The target was CutA, a divalent-cation tolerance protein from Pseudomonadota. Its sequence was: MNIELCLVLTTVANRDDAARLADALLTAHLAACVQCEAIESRYWWQGELCCDDEVRLVIKTARHLYAVVEALLLAQHPYNCPQIVCVNVDAVSTAYRDWAAGVLSAAADIG

The binder was a nanobody, numbered here sequentially rather than by an antibody scheme, and it began as: EVQLVESGGGLVQAGGSLRLSCVASGITYRIIIFAWYRQPPGNERDWVATILDDIKIYADSVKGRFTVSRDNAKNTLYLQMNSLEPEDTATYYCWDPISFIWGQGTLVTVSS

In silico complex, binder last:
């Protein structure tokens, strides 16, 4: 069975929050890998140009698990209206897909 | 404070069946995800199964033999283990990835 991979992106304020979300996802076997990266966010809010330091999670998972990943993130996310975005993976190296599928092995229990 | 208490472990012969329970208490948020892990003697804890609502995910080693389920009215998670083999011998733990709480474990011994 060829697993379809996706990236789920979400942003939190600090590394402690990022670690808690990442560990919850990994120990529930809902992600093969979670990468946390320091980012600078710039955006308009109420007429002001804002600049915040944040941490972005890049969650490597399977497309069929997105709804479960979203549910966990909504339940545990520290923001009231968090960014949760799914990006489909059009192509992936065979070795990486096989590795990710192995970590997510029970995730193929779809019909 | 979240507490998880496993029960139902014991000695069973190969090919037999056993049902484990995990009773959760002290949860102040909706129960979303629980997992079963097992620790064979002298080895690391291995993931067995995860359940969120009706979605059930199993490790390859137990797929087709084990079934995870839950009773929300009793805040109880179950693991039905069928066609048990000696390699299934382990201490079984339930895990709450939301609160990062482990249960104390229940020992399952499968004799040949």
């Amino acid at each position: 069975m060829n697993i379809e991979l996706c990236l789920v992106l979400t942003t939190v304020a600090n590394r402690d929050d990022a670690a808690r979300l990442a560990d919850a996802l990994l120990t529930a076997h809902l992600a093969a890998c979670v990468q946390c990266e320091a980012i600078e966010s710039r955006y308009w809010w109420q007429g002001e140009l804002c600049c915040d330091d944040e941490v972005r999670l890049v969650i490597k998972t399977a497309r069929h698990l997105y709804a479960v990943v979203e549910a966990l993130l909504l339940a545990q996310h520290p923001y009231n209206c968090p960014q949760i975005v799914c990006v489909n993976v059009d192509a992936v190296s065979t070795a990486y897909r096989d590795w990710a599928a192995g970590v997510l092995s029970a995730a193929a229990d779809i019909g | 404070e979240v507490q998880l208490v496993e029960s139902g472990g014991g000695l069973v012969q190969a090919g037999g069946s056993l049902r484990l329970s995990c009773v959760a208490s002290g949860i102040t948020y909706r129960i979303i995800i629980f997992a079963w892990y097992r620790q064979p003697p002298g080895n690391e804890r291995d993931w067995v199964a995860t359940i969120l609502d009706d979605i059930k995910i199993y490790a390859d080693s137990v797929k087709g033999r084990f079934t995870v389920s839950r009773d929300n009215a009793k805040n109880t998670l179950y693991l039905q283990m069928n066609s048990l083999e000696p390699e299934d011998t382990a201490t079984y733990y339930c895990w709450d990835p939301i609160s990062f709480i482990w249960g104390q474990g229940t020992l399952v011994t499968v004799s040949s």

The site on CutA took in the helical stretches Arg20 to Ala28 and Leu65 to Gln76, the loop residues His29 and Leu30, and Leu104 to Ala107. All structures and binding outcomes described here were predicted by computer, and none was measured. Each mutant was made from, and compared with, the best design so far, called the working design.

## Mutant 1

The first mutant was p.Leu52Tyr/p.Ile98Asn. In the binder's CDR2, Leu52 had rested against target Val68 and Ala71, while Ile98 in CDR3 had met target Gln76. The pair came out far behind in the prediction, with no reliable placement on CutA. Added bulk at 52 or lost hydrophobic surface at 98 could have been responsible.

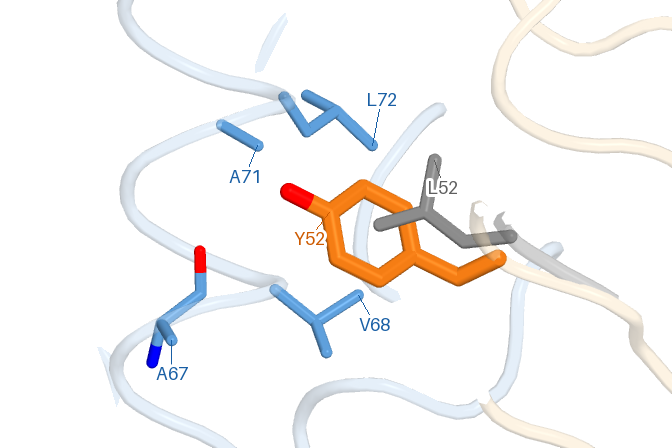
The p.Leu52Tyr substitution overlaid on the earlier pose near Val68, Ala71 and Leu72, with the old side chain gray, the new one orange and target residues blue. Here and below, any dashes link polar atoms that lie close in one sampled model; some don't hold up in repeat predictions, and the text doesn't count them.

## Mutant 2

Next, p.Ile98Met altered only the residue touching target Gln76. The calculation disfavored it and left the binding mode uncertain. Methionine is also hydrophobic, so isoleucine's compact, branched shape may have mattered.

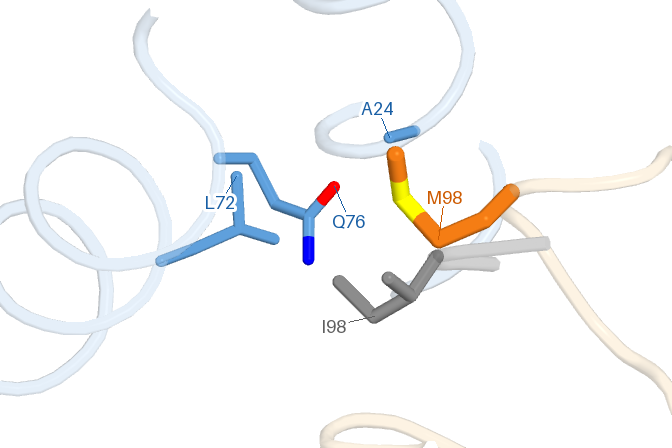
The p.Ile98Met substitution with target Ala24, Leu72 and Gln76.

## Mutant 3

In p.Tyr58Phe/p.Ile98Arg, the same neighbor of Gln76 changed along with CDR2 Tyr58, which had no persistent target contact. This mutant fell far behind in the prediction and could not be placed with confidence. A long, charged residue may have suited position 98 poorly, though its effect was not isolated.

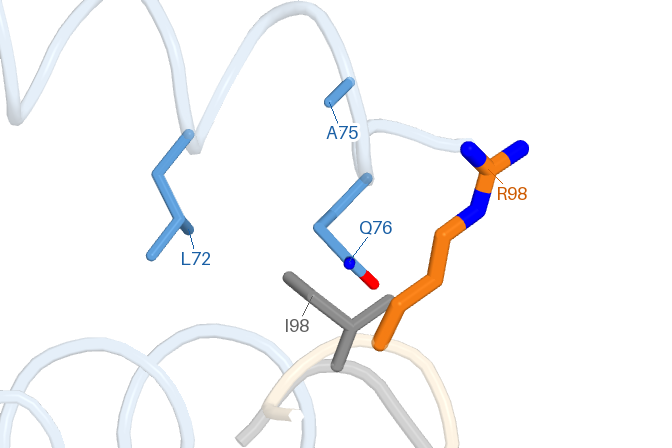
The p.Ile98Arg substitution with target Leu72, Ala75 and Gln76.

## Mutant 4

The substitution p.Phe100Leu removed a CDR3 ring that lay against target Arg20, Asp23 and Ala24. It was disfavored by the calculation, and no dependable pose emerged. Leucine probably covered this helix surface less well than a broad, flat ring.

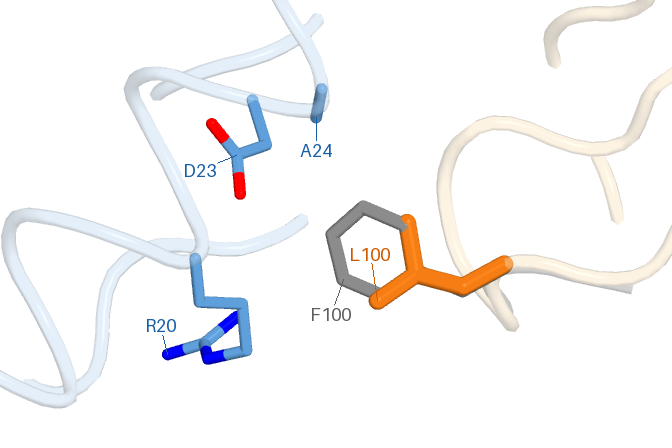
The p.Phe100Leu substitution with target Arg20, Asp23 and Ala24.

## Mutant 5

Two loops changed in p.Ile33Leu/p.Ile57Arg. CDR1 Ile33 had only grazed target Ala28, Leu30 and Leu72, and CDR2 Ile57 had leaned on target Leu65. The calculation strongly disfavored the combination and left its position unresolved. Either substitution could have disturbed the fit to these nonpolar residues.

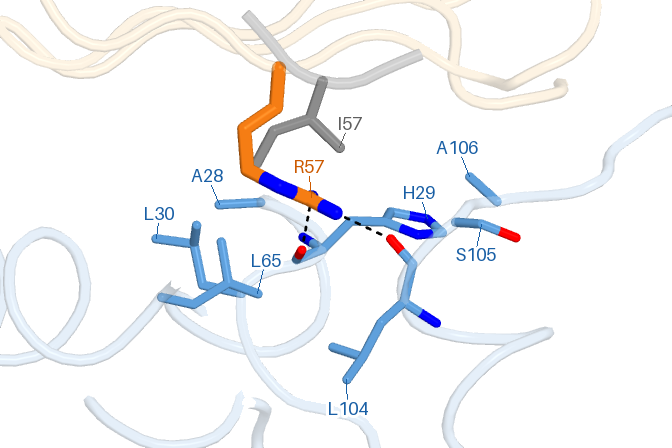
The p.Ile57Arg substitution with target residues including Leu30, Leu65 and Leu104.

## Mutant 6

Taken alone, p.Ile57Arg replaced the partner of target Leu65. It came out behind in the prediction, again without a trustworthy pose. A charge was probably ill suited to this hydrophobic contact. The larger loss in mutant 5 suggested that Leu33 had added a cost of its own.

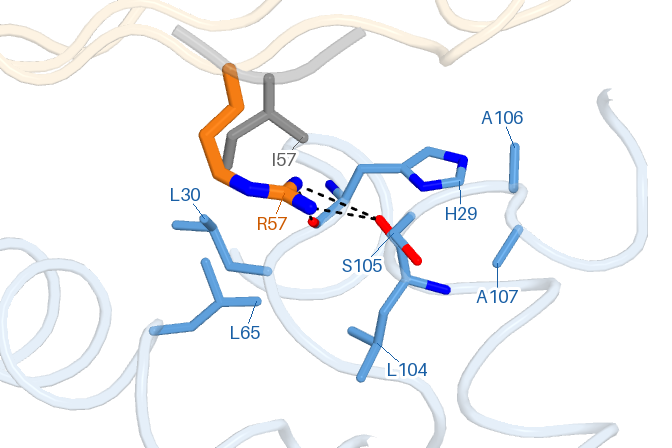
The p.Ile57Arg substitution with target residues including His29, Leu65 and Ala106.

## Mutant 7

The mutant p.Tyr58Asn/p.Phe100Leu changed Tyr58, which lacked a lasting target contact, and the ring against target Arg20, Asp23 and Ala24. It was heavily disfavored by the calculation, with no clear binding mode. Since Leu100 alone had cost less, Tyr58 may have helped indirectly, perhaps by supporting CDR2.

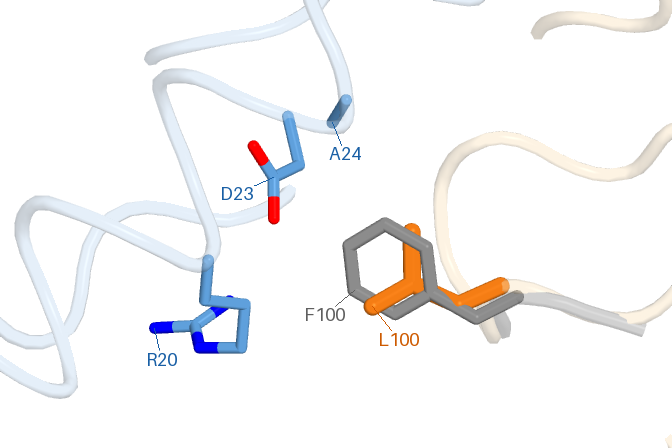
The p.Phe100Leu substitution beside target Arg20, Asp23 and Ala24.

## Mutant 8

In CDR1, p.Ile32Leu exchanged a residue touching target Ala75 for its isomer. It came out about level in the prediction and was not kept. Leu32 made no regular target contact, and binder Phe100 lost touch with Arg20, so neither contact appeared essential.

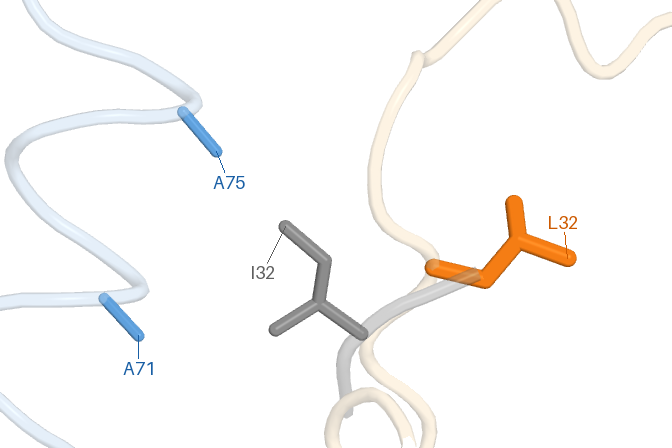
The p.Ile32Leu substitution with target Ala71 and Ala75.

## Mutant 9

With p.Pro97Val, CDR3 gave up a proline seated against target Ala24 and Ala28. The prediction put this mutant far behind and offered no credible pose. Proline restricts the backbone, and it may have both shaped the loop and fitted closely against the small alanines.

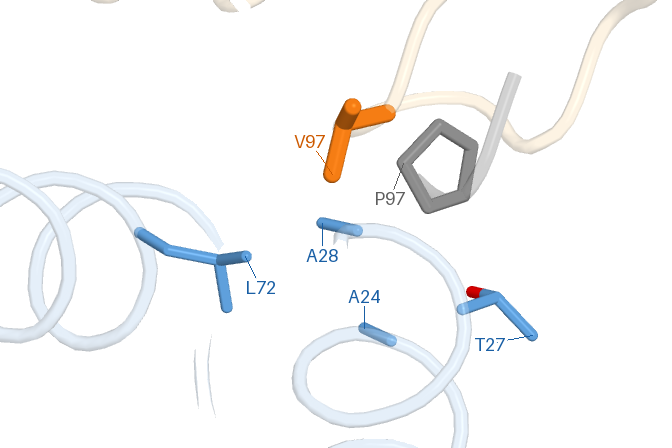
The p.Pro97Val substitution with target Ala24, Thr27, Ala28 and Leu72.

## Mutant 10

The substitution p.Ile32Phe put an aromatic ring in place of the side chain touching target Ala75. It was favored by the calculation and became the working design. Phe32 had no consistent target contact, so direct contacts did not explain the gain. An effect on CDR1 conformation was one possibility.

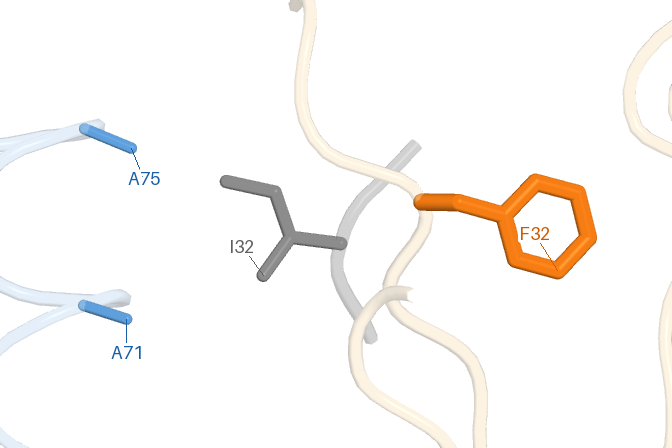
The p.Ile32Phe substitution with target Ala71 and Ala75.

## Mutant 11

On this background, p.Leu52Tyr enlarged a residue nestled among target Val68, Ala71 and Leu72. It came out behind in the prediction. Tyr52 kept Val68 and Ala71 but lost Leu72, and the binder shifted. Binder Ile31 now reached Ala71, Ile98 reached Ala75, and Pro97 formed a backbone hydrogen bond to Gln76. These additions evidently did not offset what was probably a poorer fit for the larger ring.

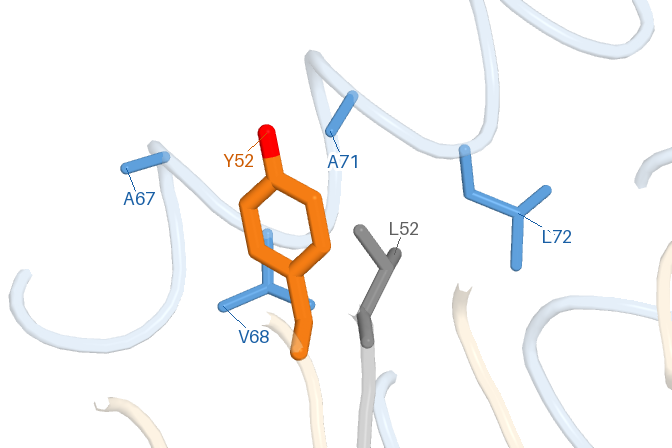
The p.Leu52Tyr substitution with target Ala67, Val68, Ala71 and Leu72.

## Mutant 12

The ring removed by p.Phe100Ile touched only target Asp23 in the working design. The calculation disfavored the substitution. Ile100 made no sustained target contact, and binder Pro97 parted from Ala28. As with leucine, a smaller aliphatic side chain seemed unable to stand in for phenylalanine.

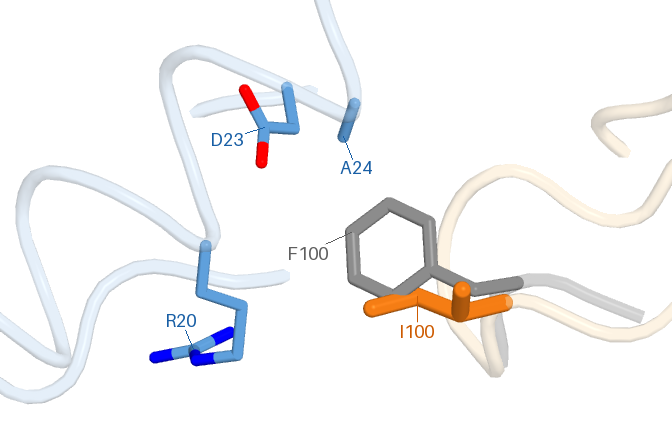
The p.Phe100Ile substitution with target Arg20, Asp23 and Ala24.

## Mutant 13

Then p.Phe32Glu introduced an acid where the ring had no stable target contact. The mutant came out far behind in the prediction. Glu32 had no such contact either, leaving the loss unexplained by direct contacts. Comparison with isoleucine, leucine and phenylalanine suggested a preference for hydrophobic character here.

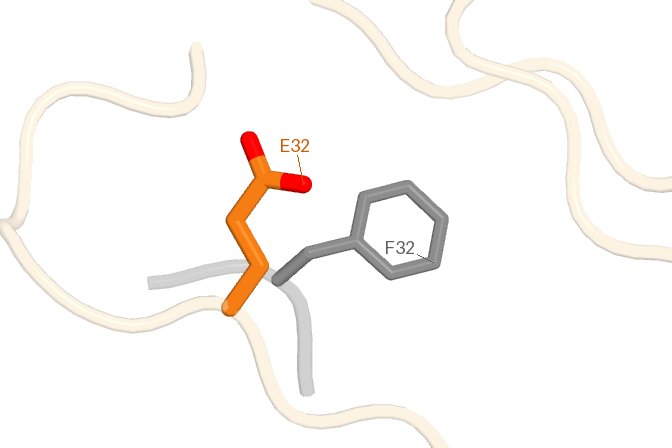
The p.Phe32Glu substitution, with no target residue close enough to be drawn.

## Mutant 14

In p.Ile57Lys/p.Pro97Trp, the partner of target Leu65 changed together with the proline against target Ala24 and Ala28. The calculation strongly disfavored the pair and could not settle on a pose. Charge at 57 and loss of proline at 97 both echoed earlier setbacks, but their shares could not be separated.

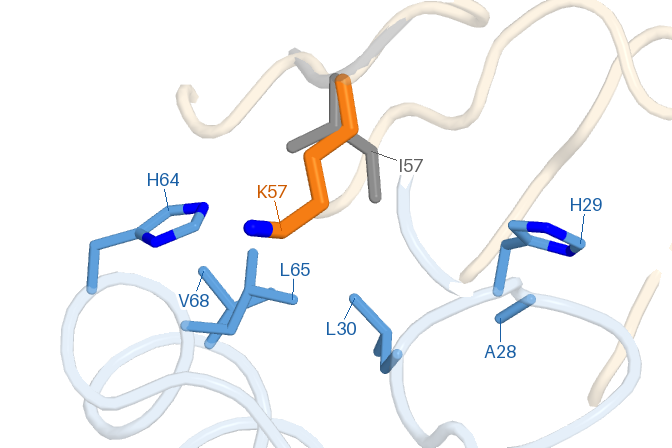
The p.Ile57Lys substitution overlaid on the earlier pose near target Leu30, His64, Leu65 and Val68.

## Mutant 15

The mutant p.Ile55Arg/p.Trp95Tyr changed CDR2 Ile55, which touched target Val68, and CDR3 Trp95, which lay against target Thr27 and hydrogen-bonded to it. It came out ahead in the prediction, and both substitutions entered the working design. Arg55 still met Val68, plausibly through its aliphatic stem, while Tyr95 preserved both interactions with Thr27. The unchanged partners did not explain the gain, and neither substitution could be credited alone.

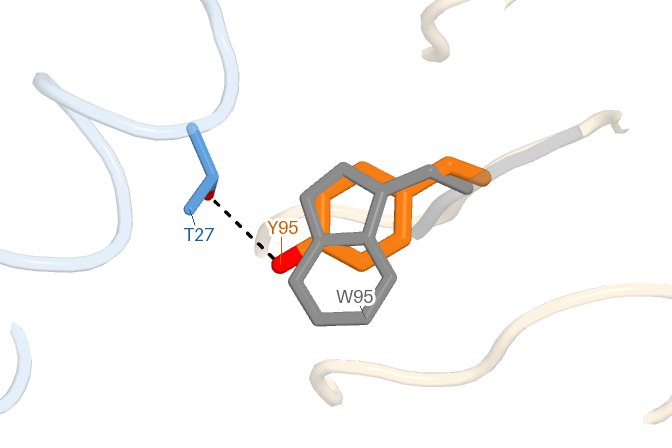
The p.Trp95Tyr substitution with target Thr27.

## Mutant 16

With p.Arg55Gln, the residue beside target Val68 lost its charge. The calculation neither favored nor disfavored this appreciably, and Arg55 stayed. Gln55 retained the Val68 contact, suggesting that a positive charge was not required.

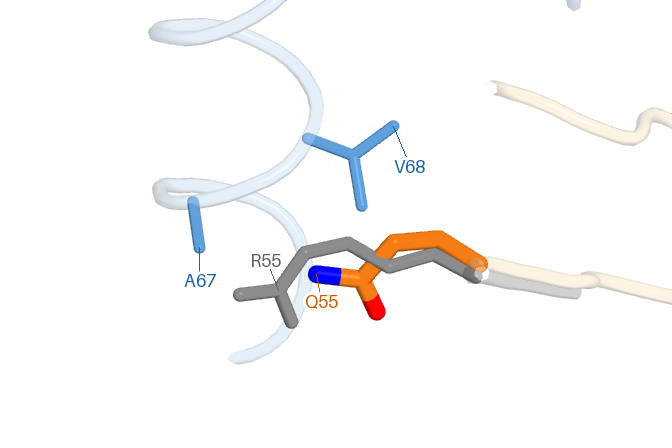
The p.Arg55Gln substitution with target Ala67 and Val68.

## Mutant 17

The pair p.Leu52Pro/p.Phe100Tyr altered the leucine against target Val68, Ala71 and Leu72 and the ring against target Asp23. It landed far behind in the prediction, with its placement in doubt. Proline may have distorted CDR2, or the new hydroxyl may have fitted poorly. Tyr100 was never assessed alone.

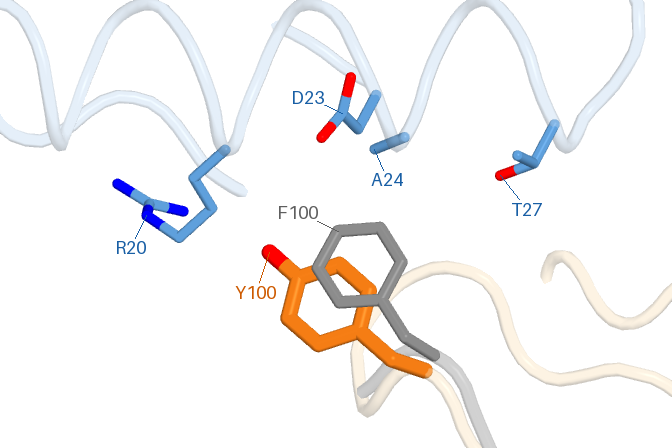
The p.Phe100Tyr substitution overlaid on the earlier pose near target Arg20, Asp23, Ala24 and Thr27.

## Mutant 18

Applied to the updated working design, p.Leu52Tyr again replaced the partner of target Val68, Ala71 and Leu72. It was strongly disfavored by the calculation. Tyr52 held only Val68, the binder moved, and the backbone-to-backbone hydrogen bond between framework Asp60 and target Ser105 disappeared. The ring was probably too large to sit there without displacing other parts of the interface.

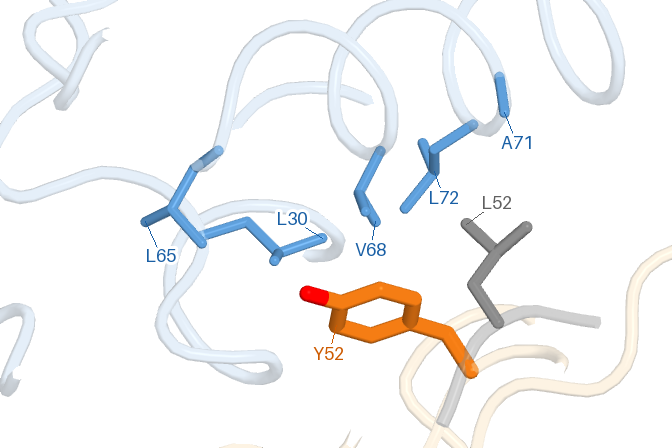
The p.Leu52Tyr substitution with target Leu30, Leu65, Val68, Ala71 and Leu72.

## The resulting design

The best design overall was mutant 15, carrying p.Ile32Phe/p.Ile55Arg/p.Trp95Tyr. It came out far ahead of the starting nanobody in the prediction, with a moderately confident modelled interface. Its sequence was: EVQLVESGGGLVQAGGSLRLSCVASGITYRIFIFAWYRQPPGNERDWVATILDDRKIYADSVKGRFTVSRDNAKNTLYLQMNSLEPEDTATYYCYDPISFIWGQGTLVTVSS

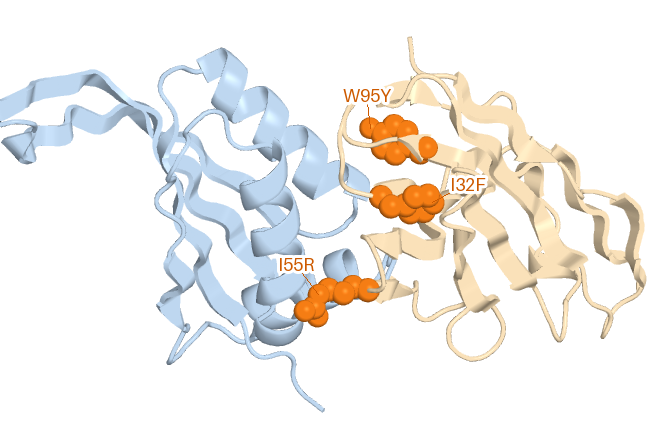
The whole final complex, with the target pale blue, the binder pale orange and side chains that differ from the start as orange spheres.

## What CutA asked of a binder

The predictions favored compact hydrophobic side chains against the helix from Leu65 to Gln76: binder Leu52 at Val68, Ala71 and Leu72, Ile57 at Leu65, and Ile98 at Gln76. Binder Ile31 and Ile33 added contacts with Ala75 and Leu72. On the other helix, they favored Pro97 against Ala24 and Ala28, and Phe100 beside Asp23. An aromatic residue able to hydrogen-bond served at 95, facing Thr27.

The modelled interface also included hydrogen bonds from binder Tyr37 and Thr50 to the backbone of Thr27 and Ala28, and from Asp60 to Ser105. Binder Trp47 met His29, and Asp46 met Ala107. None of these binder positions was varied.

Position 55 accepted arginine or glutamine about equally, and position 32 did best with phenylalanine despite lacking a steady contact. The predictions argued against tyrosine at 52, charge at 32 or 57, smaller aliphatic residues at 100, and the replacements tried for Pro97 and Ile98.